The target is bacterial holo-[acyl-carrier-protein] synthase.

Target sequence: MRIIGLGIDLADIARVERVFAKYPRFAERCFTPHEREYAFRFAKPERRLAARFAGKEAVMKSMGTGWRRIRWQDVEITGGGKPTVRVYGTAKRRAEMLGVTGFEVTITHTDKDALVFAIALGEH

Starting nanobody, numbered sequentially along the chain: QLQLVESGGGLVQAGGSLRLSCTASGSTYSMGWFRQGPGKEREFVAYINPSGTTKYYADSVKGRFTISRDNAKNTLYLQMNSLKSEDTAVYYCAAATSPNSEFNVWGKGTRVTVSS

Predicted structure:
């Protein structure tokens, strides 16, 4: 296993809540149905949504800062304890181009922010 | 122990309306409606925060369904308009008991059948 890239992202939980409430299409464009269904099982879904948003950003960054053609729906962050990453479509194509065979992500948060670190991994 | 009891389900023709109610035996935090159609997994329908100021709807029901709550009566509502056959399901009321919990209390459900 070799490290192909690193990504980190910080998402403001309150801002995600405001955007989500004001722009319903934001959630549809950014989160998979599974990610939305998971978040809306919680008293404060904005915490899980912010973590997923930061996670998608971190994964995209781990595959190349500034590359703008990865669709948000093509990166899916699942699980609560040790989250897992699934890539589809544009994200999968980018991963294949770089020799990425997997990702490792970790999530932490405060009352105000979600922080996600992502590592893109390849074969030797 | 907090209990949730749904009511208002029934048989309705497509294009019709129903109003679901869910009465809680005590105070709740955020609440929501979920549904399970025949042969399908349970899916999210609508969410409402404690004050009722933040609401969110699944794409499939947006513009047709309205979630609301009356905290004085510990009651959650779902107004369902322009019903479609795809809305046929058992509808479950759900609640969180604290701001840091997932929805951890569930009703037994009420059946809604939409005929064409």
């Amino acid at each position: 296993m070799r490290i192909i890239g690193l990504g980190i992202d910080l998402a403001d939980i309150a801002r995600v809540e405001r955007v989500f409430a004001k722009y319903p299409r934001f959630a549809e464009r950014c989160f998979t149905p599974h990610e939305r269904e998971y978040a809306f099982r919680f008293a404060k879904p904005e915490r899980r949504l912010a973590a997923r948003f930061a996670g998608k950003e971190a994964v995209m960054k781990s595959m190349g800062t500034g590359w703008r053609r990865i669709r948000w729906q093509d990166v899916e962050i699942t699980g609560g304890g040790k989250p897992t990453v699934r890539v589809y479509g544009t994200a999968k194509r980018r991963a294949e181009m770089l020799g990425v065979t997997g990702f490792e992500v970790t999530i932490t948060h405060t009352d105000k922010d979600a922080l996600v670190f992502a590592i893109a991994l390849g074969e030797h | 122990q907090l209990q949730l009891v749904e009511s208002g389900g029934g048989l309705v023709q497509a294009g019709g309306s129903l109003r679901l109610s869910c009465t809680a035996s005590g105070s709740t935090y955020s609440m929501g409606w979920f549904r399970q159609g025949p042969g399908k997994e349970r899916e999210f329908v609508a969410y409402i925060n404690p004050s009722g100021t933040t609401k969110y709807y699944a794409d499939s029901v947006k513009g047709r369904f309205t979630i609301s709550r009356d905290n004085a009566k510990n009651t959650l509502y779902l107004q369902m308009n322009s019903l479609k056959s795809e809305d046929t399901a058992v509808y479950y009321c759900a609640a969180a008991t604290s701001p840091n919990s997932e929805f951890n209390v569930w009703g037994k459900g009420t059946r809604v059948t939409v005929s064409s």

Every structure and outcome here is a computed prediction, and none has been confirmed by experiment.

The first variant is Y29G+P99S. In the starting binder, Y29 rests against target A43 and K44, and P99 also lies against K44. The pair brings a predicted gain and becomes the running best. G29 makes no lasting contact and S99 stays on K44, while binder F103 now reaches target F42 and A43, and binder T54 reaches target A21. Removing the tyrosine may let the binder settle differently around this target loop, though neither change is tested alone.

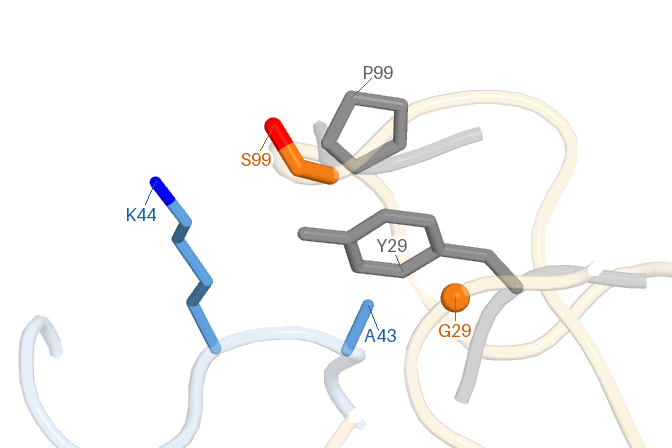
Y29G and P99S beside target A43 and K44, with old side chains in gray, new ones in orange and target residues in blue. Dashes in these pictures mark polar contacts in a single prediction; only those that persist from model to model count as bonds in the text.

Y56I+F103Q replaces two aromatic residues. Binder Y56 sits on target F20 and F40 and hydrogen-bonds to R36, while binder F103 covers target R41, F42 and A43 and pairs its backbone with that of R41. The variant ranks far worse, and the binder can no longer be placed reliably. A shorter isoleucine and a polar glutamine are probably poor substitutes for broad, flat rings.

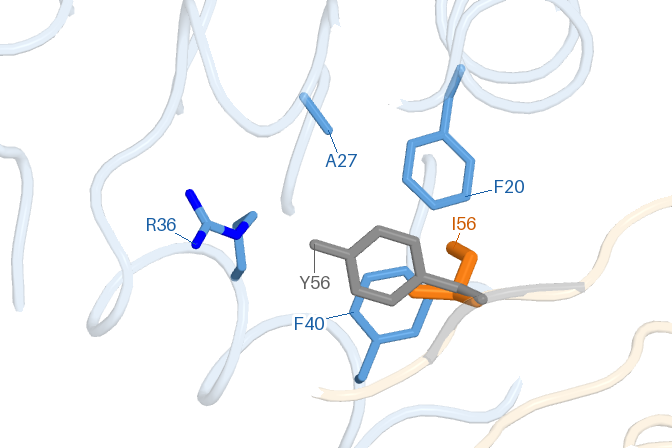
Y56I overlaid on the earlier pose, with target F20, A27, R36 and F40.

Next comes T54Q+E102N+F103W. Binder T54 touches target F20 and A21, E102 leans on target F42, and F103 spans target R41 to A43. The result is a large predicted loss. Q54 keeps only A21, and N102 merely grazes the loop. W103 hydrogen-bonds to the backbone of target F40 and retains F42 and A43, but leaves R41. The new bond apparently cannot make up for thinner packing in several places.

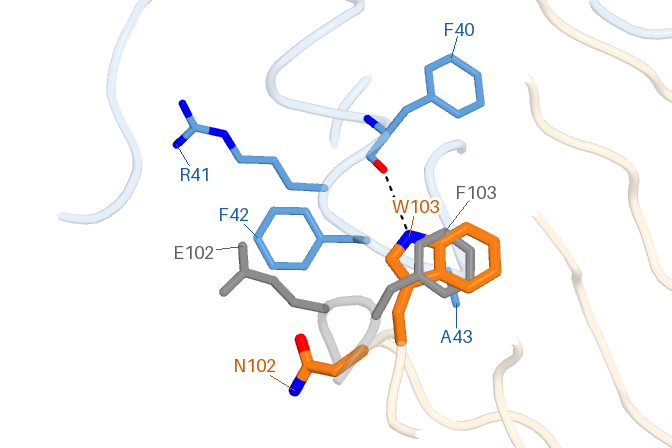
F103W and E102N with target F40, R41, F42 and A43.

Y56F+E102W+F103E removes the hydroxyl from binder Y56, which bonds to target R36, and replaces the side chains lying on target F42 and its neighbors. Predicted affinity is much lower, and no dependable binding geometry emerges. A charged glutamate in place of the nonpolar ring at 103 is a plausible cause, but the other changes could contribute.

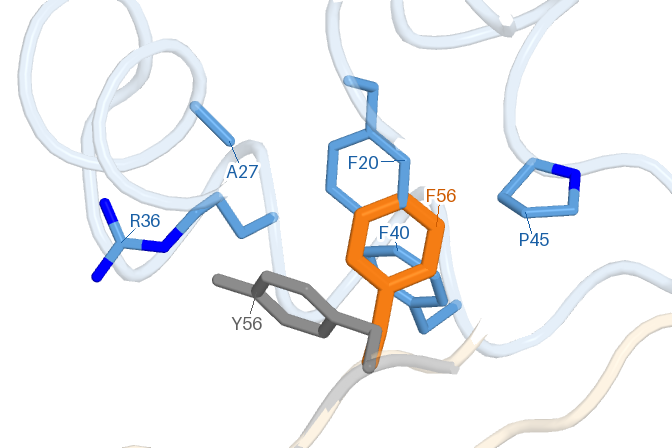
Y56F superimposed on the earlier pose, near target F20, A27, R36, F40 and P45.

S101D+E102R rearranges the charges in the binder's third loop, where S101 pairs its backbone with target A43 and E102 touches target F42. The ranking is essentially unchanged, so the running best stays. D101 keeps the backbone bond and adds a salt bridge to target R48, while R102 still rests on F42, suggesting that this contact tolerates either charge. Losses elsewhere, including binder F103's backbone bond to target R41, may offset the bridge.

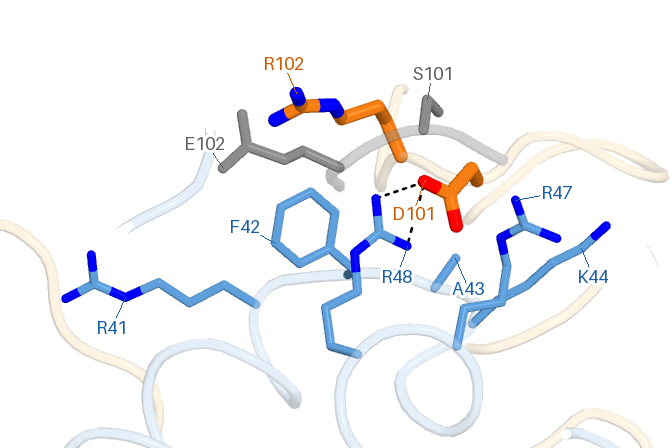
S101D and E102R with target R41 to K44, R47 and R48.

In S98G+S99N+S101D, three binder serines change: S98 skims target A43, S99 touches target K44, and S101 bonds to the A43 backbone. The combination is computed to be about neutral and is not kept. G98 has no stable partner, N99 hydrogen-bonds to K44, and D101 again bridges to target R48. Polar contacts like these may earn little more than it costs to strip water from the groups involved.

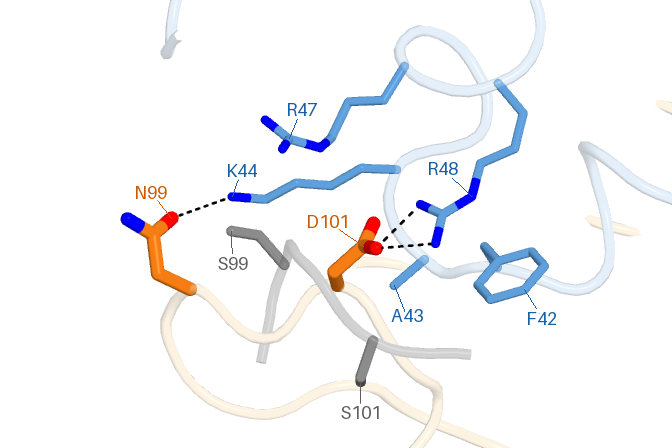
S101D and S99N with target F42, A43, K44, R47 and R48.

S99P+S101D+F103Y alters the same serines on target K44 and A43, and adds a hydroxyl to the ring covering target R41 to A43. Predicted affinity holds about level, leaving the running best in place. P99 only brushes K44, D101 forms its bridge to target R48, and Y103 covers the same residues as phenylalanine. In this company, at least, the site seems to accept a close relative of the original ring.

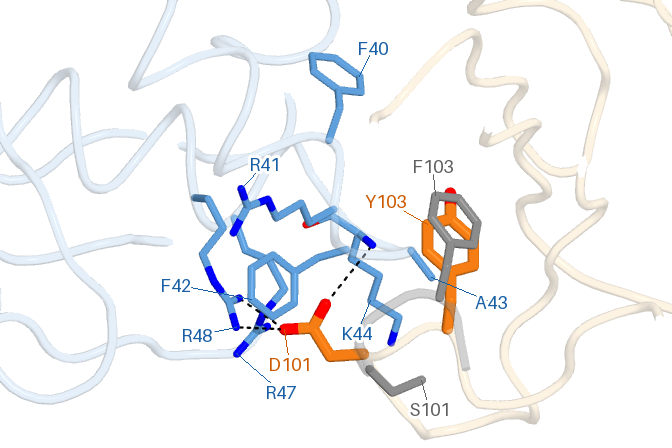
F103Y and S101D with target F40 to K44, R47 and R48.

Y47N+S98W+S101Y trades one large residue for a smaller one and enlarges two others. Binder Y47 lies on target F40 and P45 and bonds to the backbone of A43, which binder S98 grazes and S101 pairs with. This variant ranks better and becomes the running best. N47 hydrogen-bonds to the backbone of target F40 and F42 while still touching P45. Y101 keeps the A43 bond, lies along target K44 and R47, and hydrogen-bonds to R47. W98 finds no steady partner. A compact amide likely suits the exposed backbone, and a tyrosine the long stems of the basic side chains, but their shares of the gain cannot be separated.

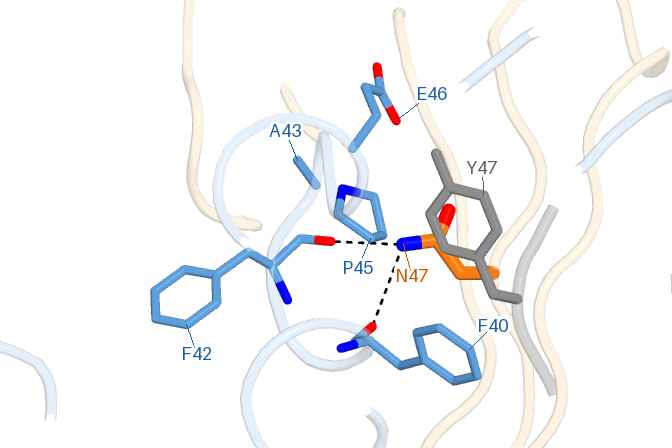
Y47N with target F40, F42, A43, P45 and E46.

N47D+T53M+E102W changes that backbone-binding asparagine, along with binder T53, at the fringe of target A21, and E102, on target F42. It is computed to be strongly unfavorable, with no trustworthy placement of the binder. Aspartate cannot donate hydrogen bonds to backbone carbonyls as asparagine can, which may matter here, as may the bulk of W102.

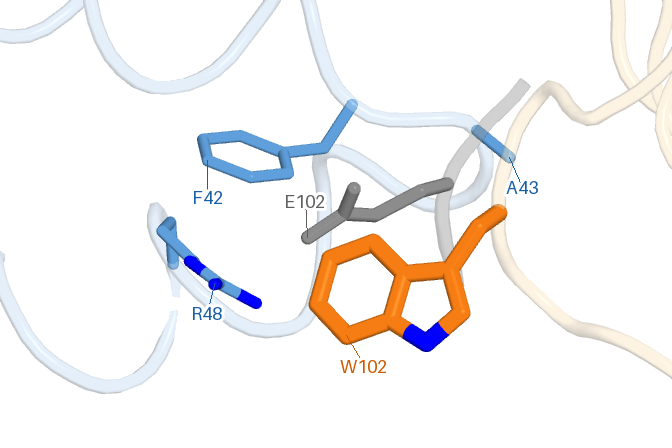
E102W overlaid on the earlier pose, beside target F42, A43 and R48.

N47Y+Y101S+F103H restores two starting residues and introduces a histidine. Beforehand, binder N47 holds the backbone of target F40 and F42, Y101 lies on target K44 and R47, and F103 covers target R41 to A43. A large predicted loss follows. The binder shifts: Y47 returns to target F40 and P45, S101 and H103 hardly reach the loop, and binder S30 loses its hold on target A43. Since Y47 and S101 served in earlier designs, the smaller, more polar histidine is a likely contributor, on top of undoing the previous changes.

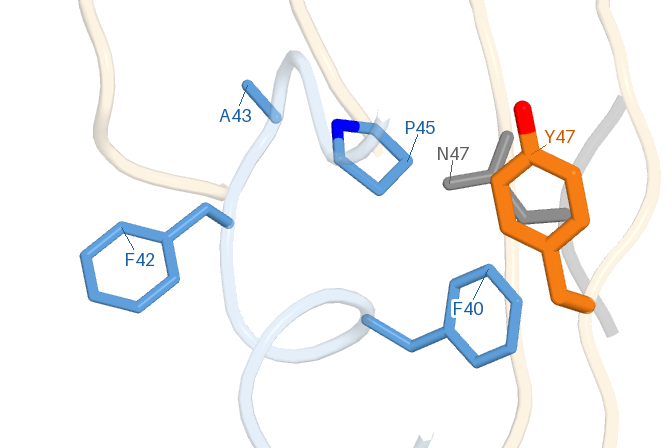
N47Y with target F40, F42, A43 and P45.

T54S+F103L trims two side chains. Binder T54 now hydrogen-bonds to target E17 and nestles against E17, F20 and A21, while F103 lies across target R41 to A43. The pair ranks far below the running best, and its docking is too uncertain to read contacts from. Leucine is hydrophobic but lacks a flat ring, so shape may matter at 103, although T54S could share the blame.

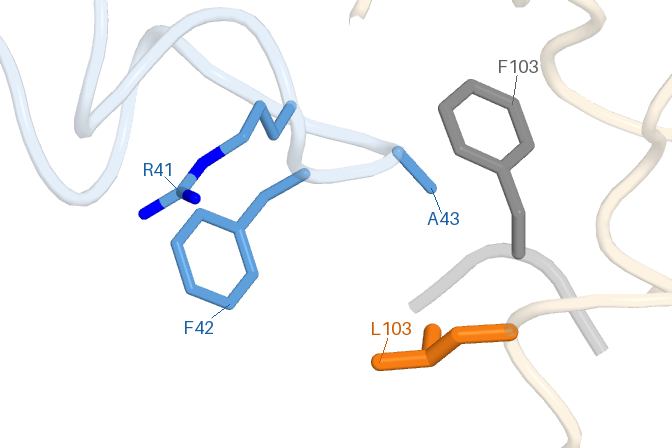
F103L placed on the earlier pose, with target R41, F42 and A43.

T53L+T54S pairs the same trim, beside target E17, F20 and A21, with a change at binder T53, which only skims A21. Predicted affinity is lower. L53 remains peripheral, and S54 keeps the E17 bond but loses F20 and A21, suggesting that threonine's methyl group supplies useful packing. The milder loss here also hints that F103L did harm of its own in the previous variant.

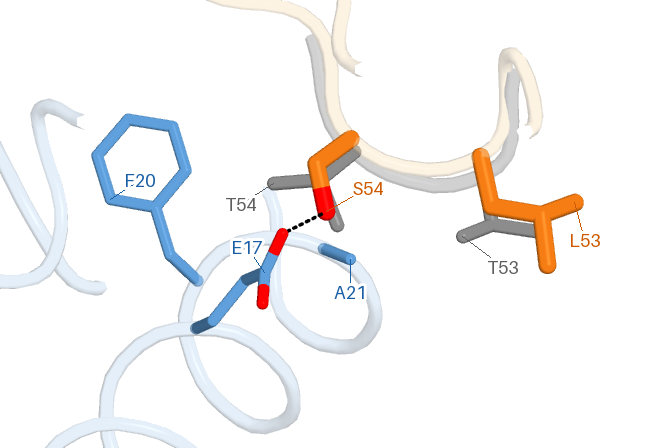
T54S and T53L with target E17, F20 and A21.

In Y56S+N100D, the outgoing binder tyrosine touches target F20, F40 and P45 and hydrogen-bonds to E46, whereas N100 just brushes target A43 and K44. The predicted loss is large, and the complex has no well-defined arrangement. Serine is probably too small to cover that hydrophobic patch, though the added charge at 100 is not tested separately.

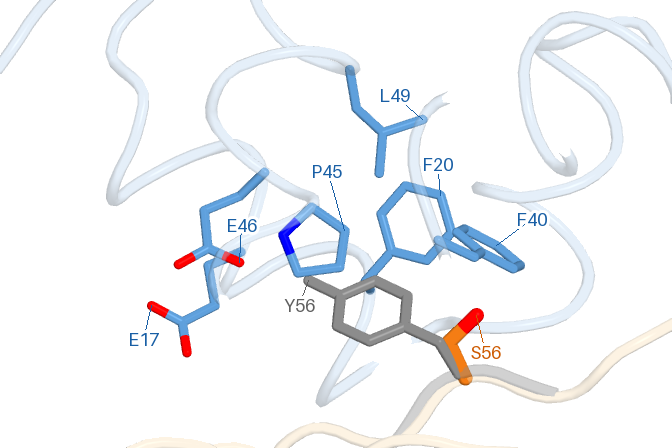
Y56S overlaid on the earlier pose, among target E17, F20, F40, P45, E46 and L49.

N47I+F103M puts nonpolar chains in place of the binder amide bonded to the backbone of target F40 and F42, and the ring over target R41 to A43. These changes are computed to be highly unfavorable, leaving the binder's position unresolved. Isoleucine's side chain cannot hydrogen-bond and methionine offers no rigid face, so either could be responsible.

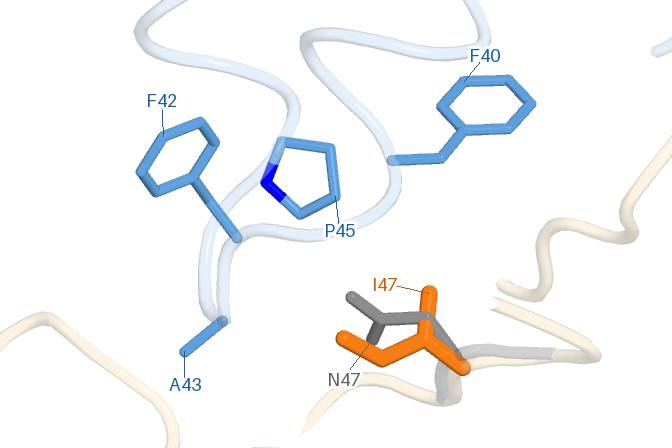
N47I superimposed on the earlier pose, with target F40, F42, A43 and P45.

S30W+F103V changes two binder residues that meet target A43: S30 touches it and bonds to its backbone, and F103 covers it along with R41 and F42. The variant ranks much worse and yields no reliable complex. Tryptophan may crowd a spot that fits serine, while valine is probably too short to span the loop.

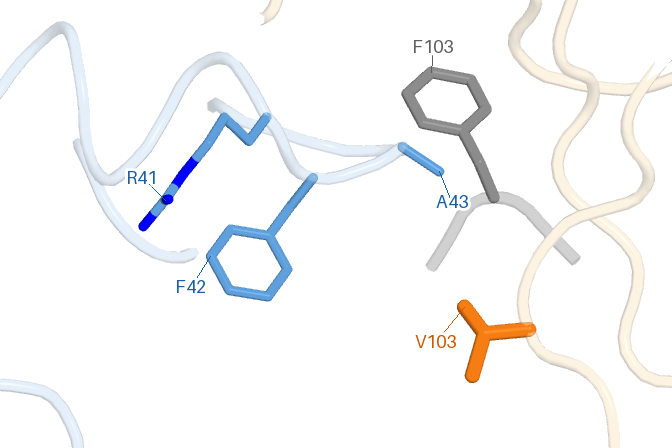
F103V placed on the earlier pose, beside target R41, F42 and A43.

T53A+T54P+Y101K acts on two parts of the interface. Binder T53 grazes target A21 and T54 contacts target E17, F20 and A21, while Y101 engages target A43, K44 and R47. Predicted affinity is far lower, and where the binder sits is unclear. Proline may distort the binder loop as well as removing a hydroxyl, and lysine would bring positive charge next to target K44 and R47.

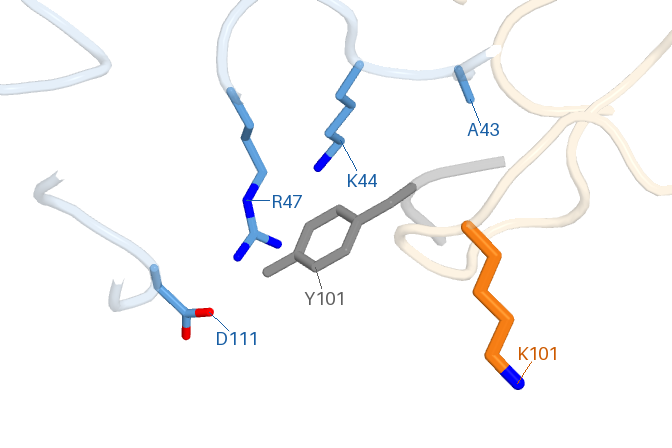
Y101K with target A43, K44, R47 and D111.

The best design overall carries Y29G+Y47N+S98W+P99S+S101Y. It ranks far better than the start, and its interface is predicted with confidence.

Final sequence: QLQLVESGGGLVQAGGSLRLSCTASGSTGSMGWFRQGPGKEREFVANINPSGTTKYYADSVKGRFTISRDNAKNTLYLQMNSLKSEDTAVYYCAAATWSNYEFNVWGKGTRVTVSS

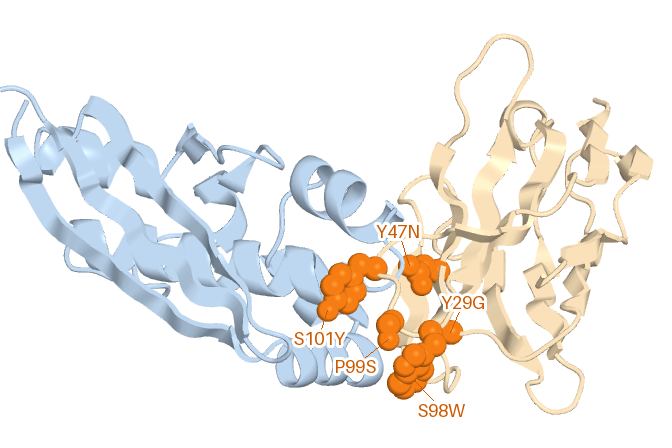
The final complex, with the target in pale blue, the binder in pale orange and side chains that differ from the start as orange spheres.

The predictions favor a binder that grips the target from F40 to R47 by both backbone and side chains. That means small polar residues for the backbone, with binder S30 bonding to target A43 and binder N47 to target F40 and F42. Aromatic rings supply the packing: binder F103 over target R41 to A43, binder Y101 along target K44 and R47, and binder Y56 on target F20, F40 and P45. At the edges, binder T54 offers both a hydrogen bond to target E17 and contact with F20 and A21, and binder E102 rests on target F42. Binder D59 and K62, never varied, form salt bridges with target R36 and E28.

Because changes always came in groups, the cautions are inferences. The predictions disfavor variants with anything tried at binder position 103 other than phenylalanine or tyrosine, and those that replace Y56 or T54. The same goes for tryptophan at 30 or 102, aspartate or isoleucine at 47, and lysine at 101. Variants adding a salt bridge to target R48 bring no net predicted gain, so the better prospect is well-fitted rings alongside hydrogen bonds to the target's backbone.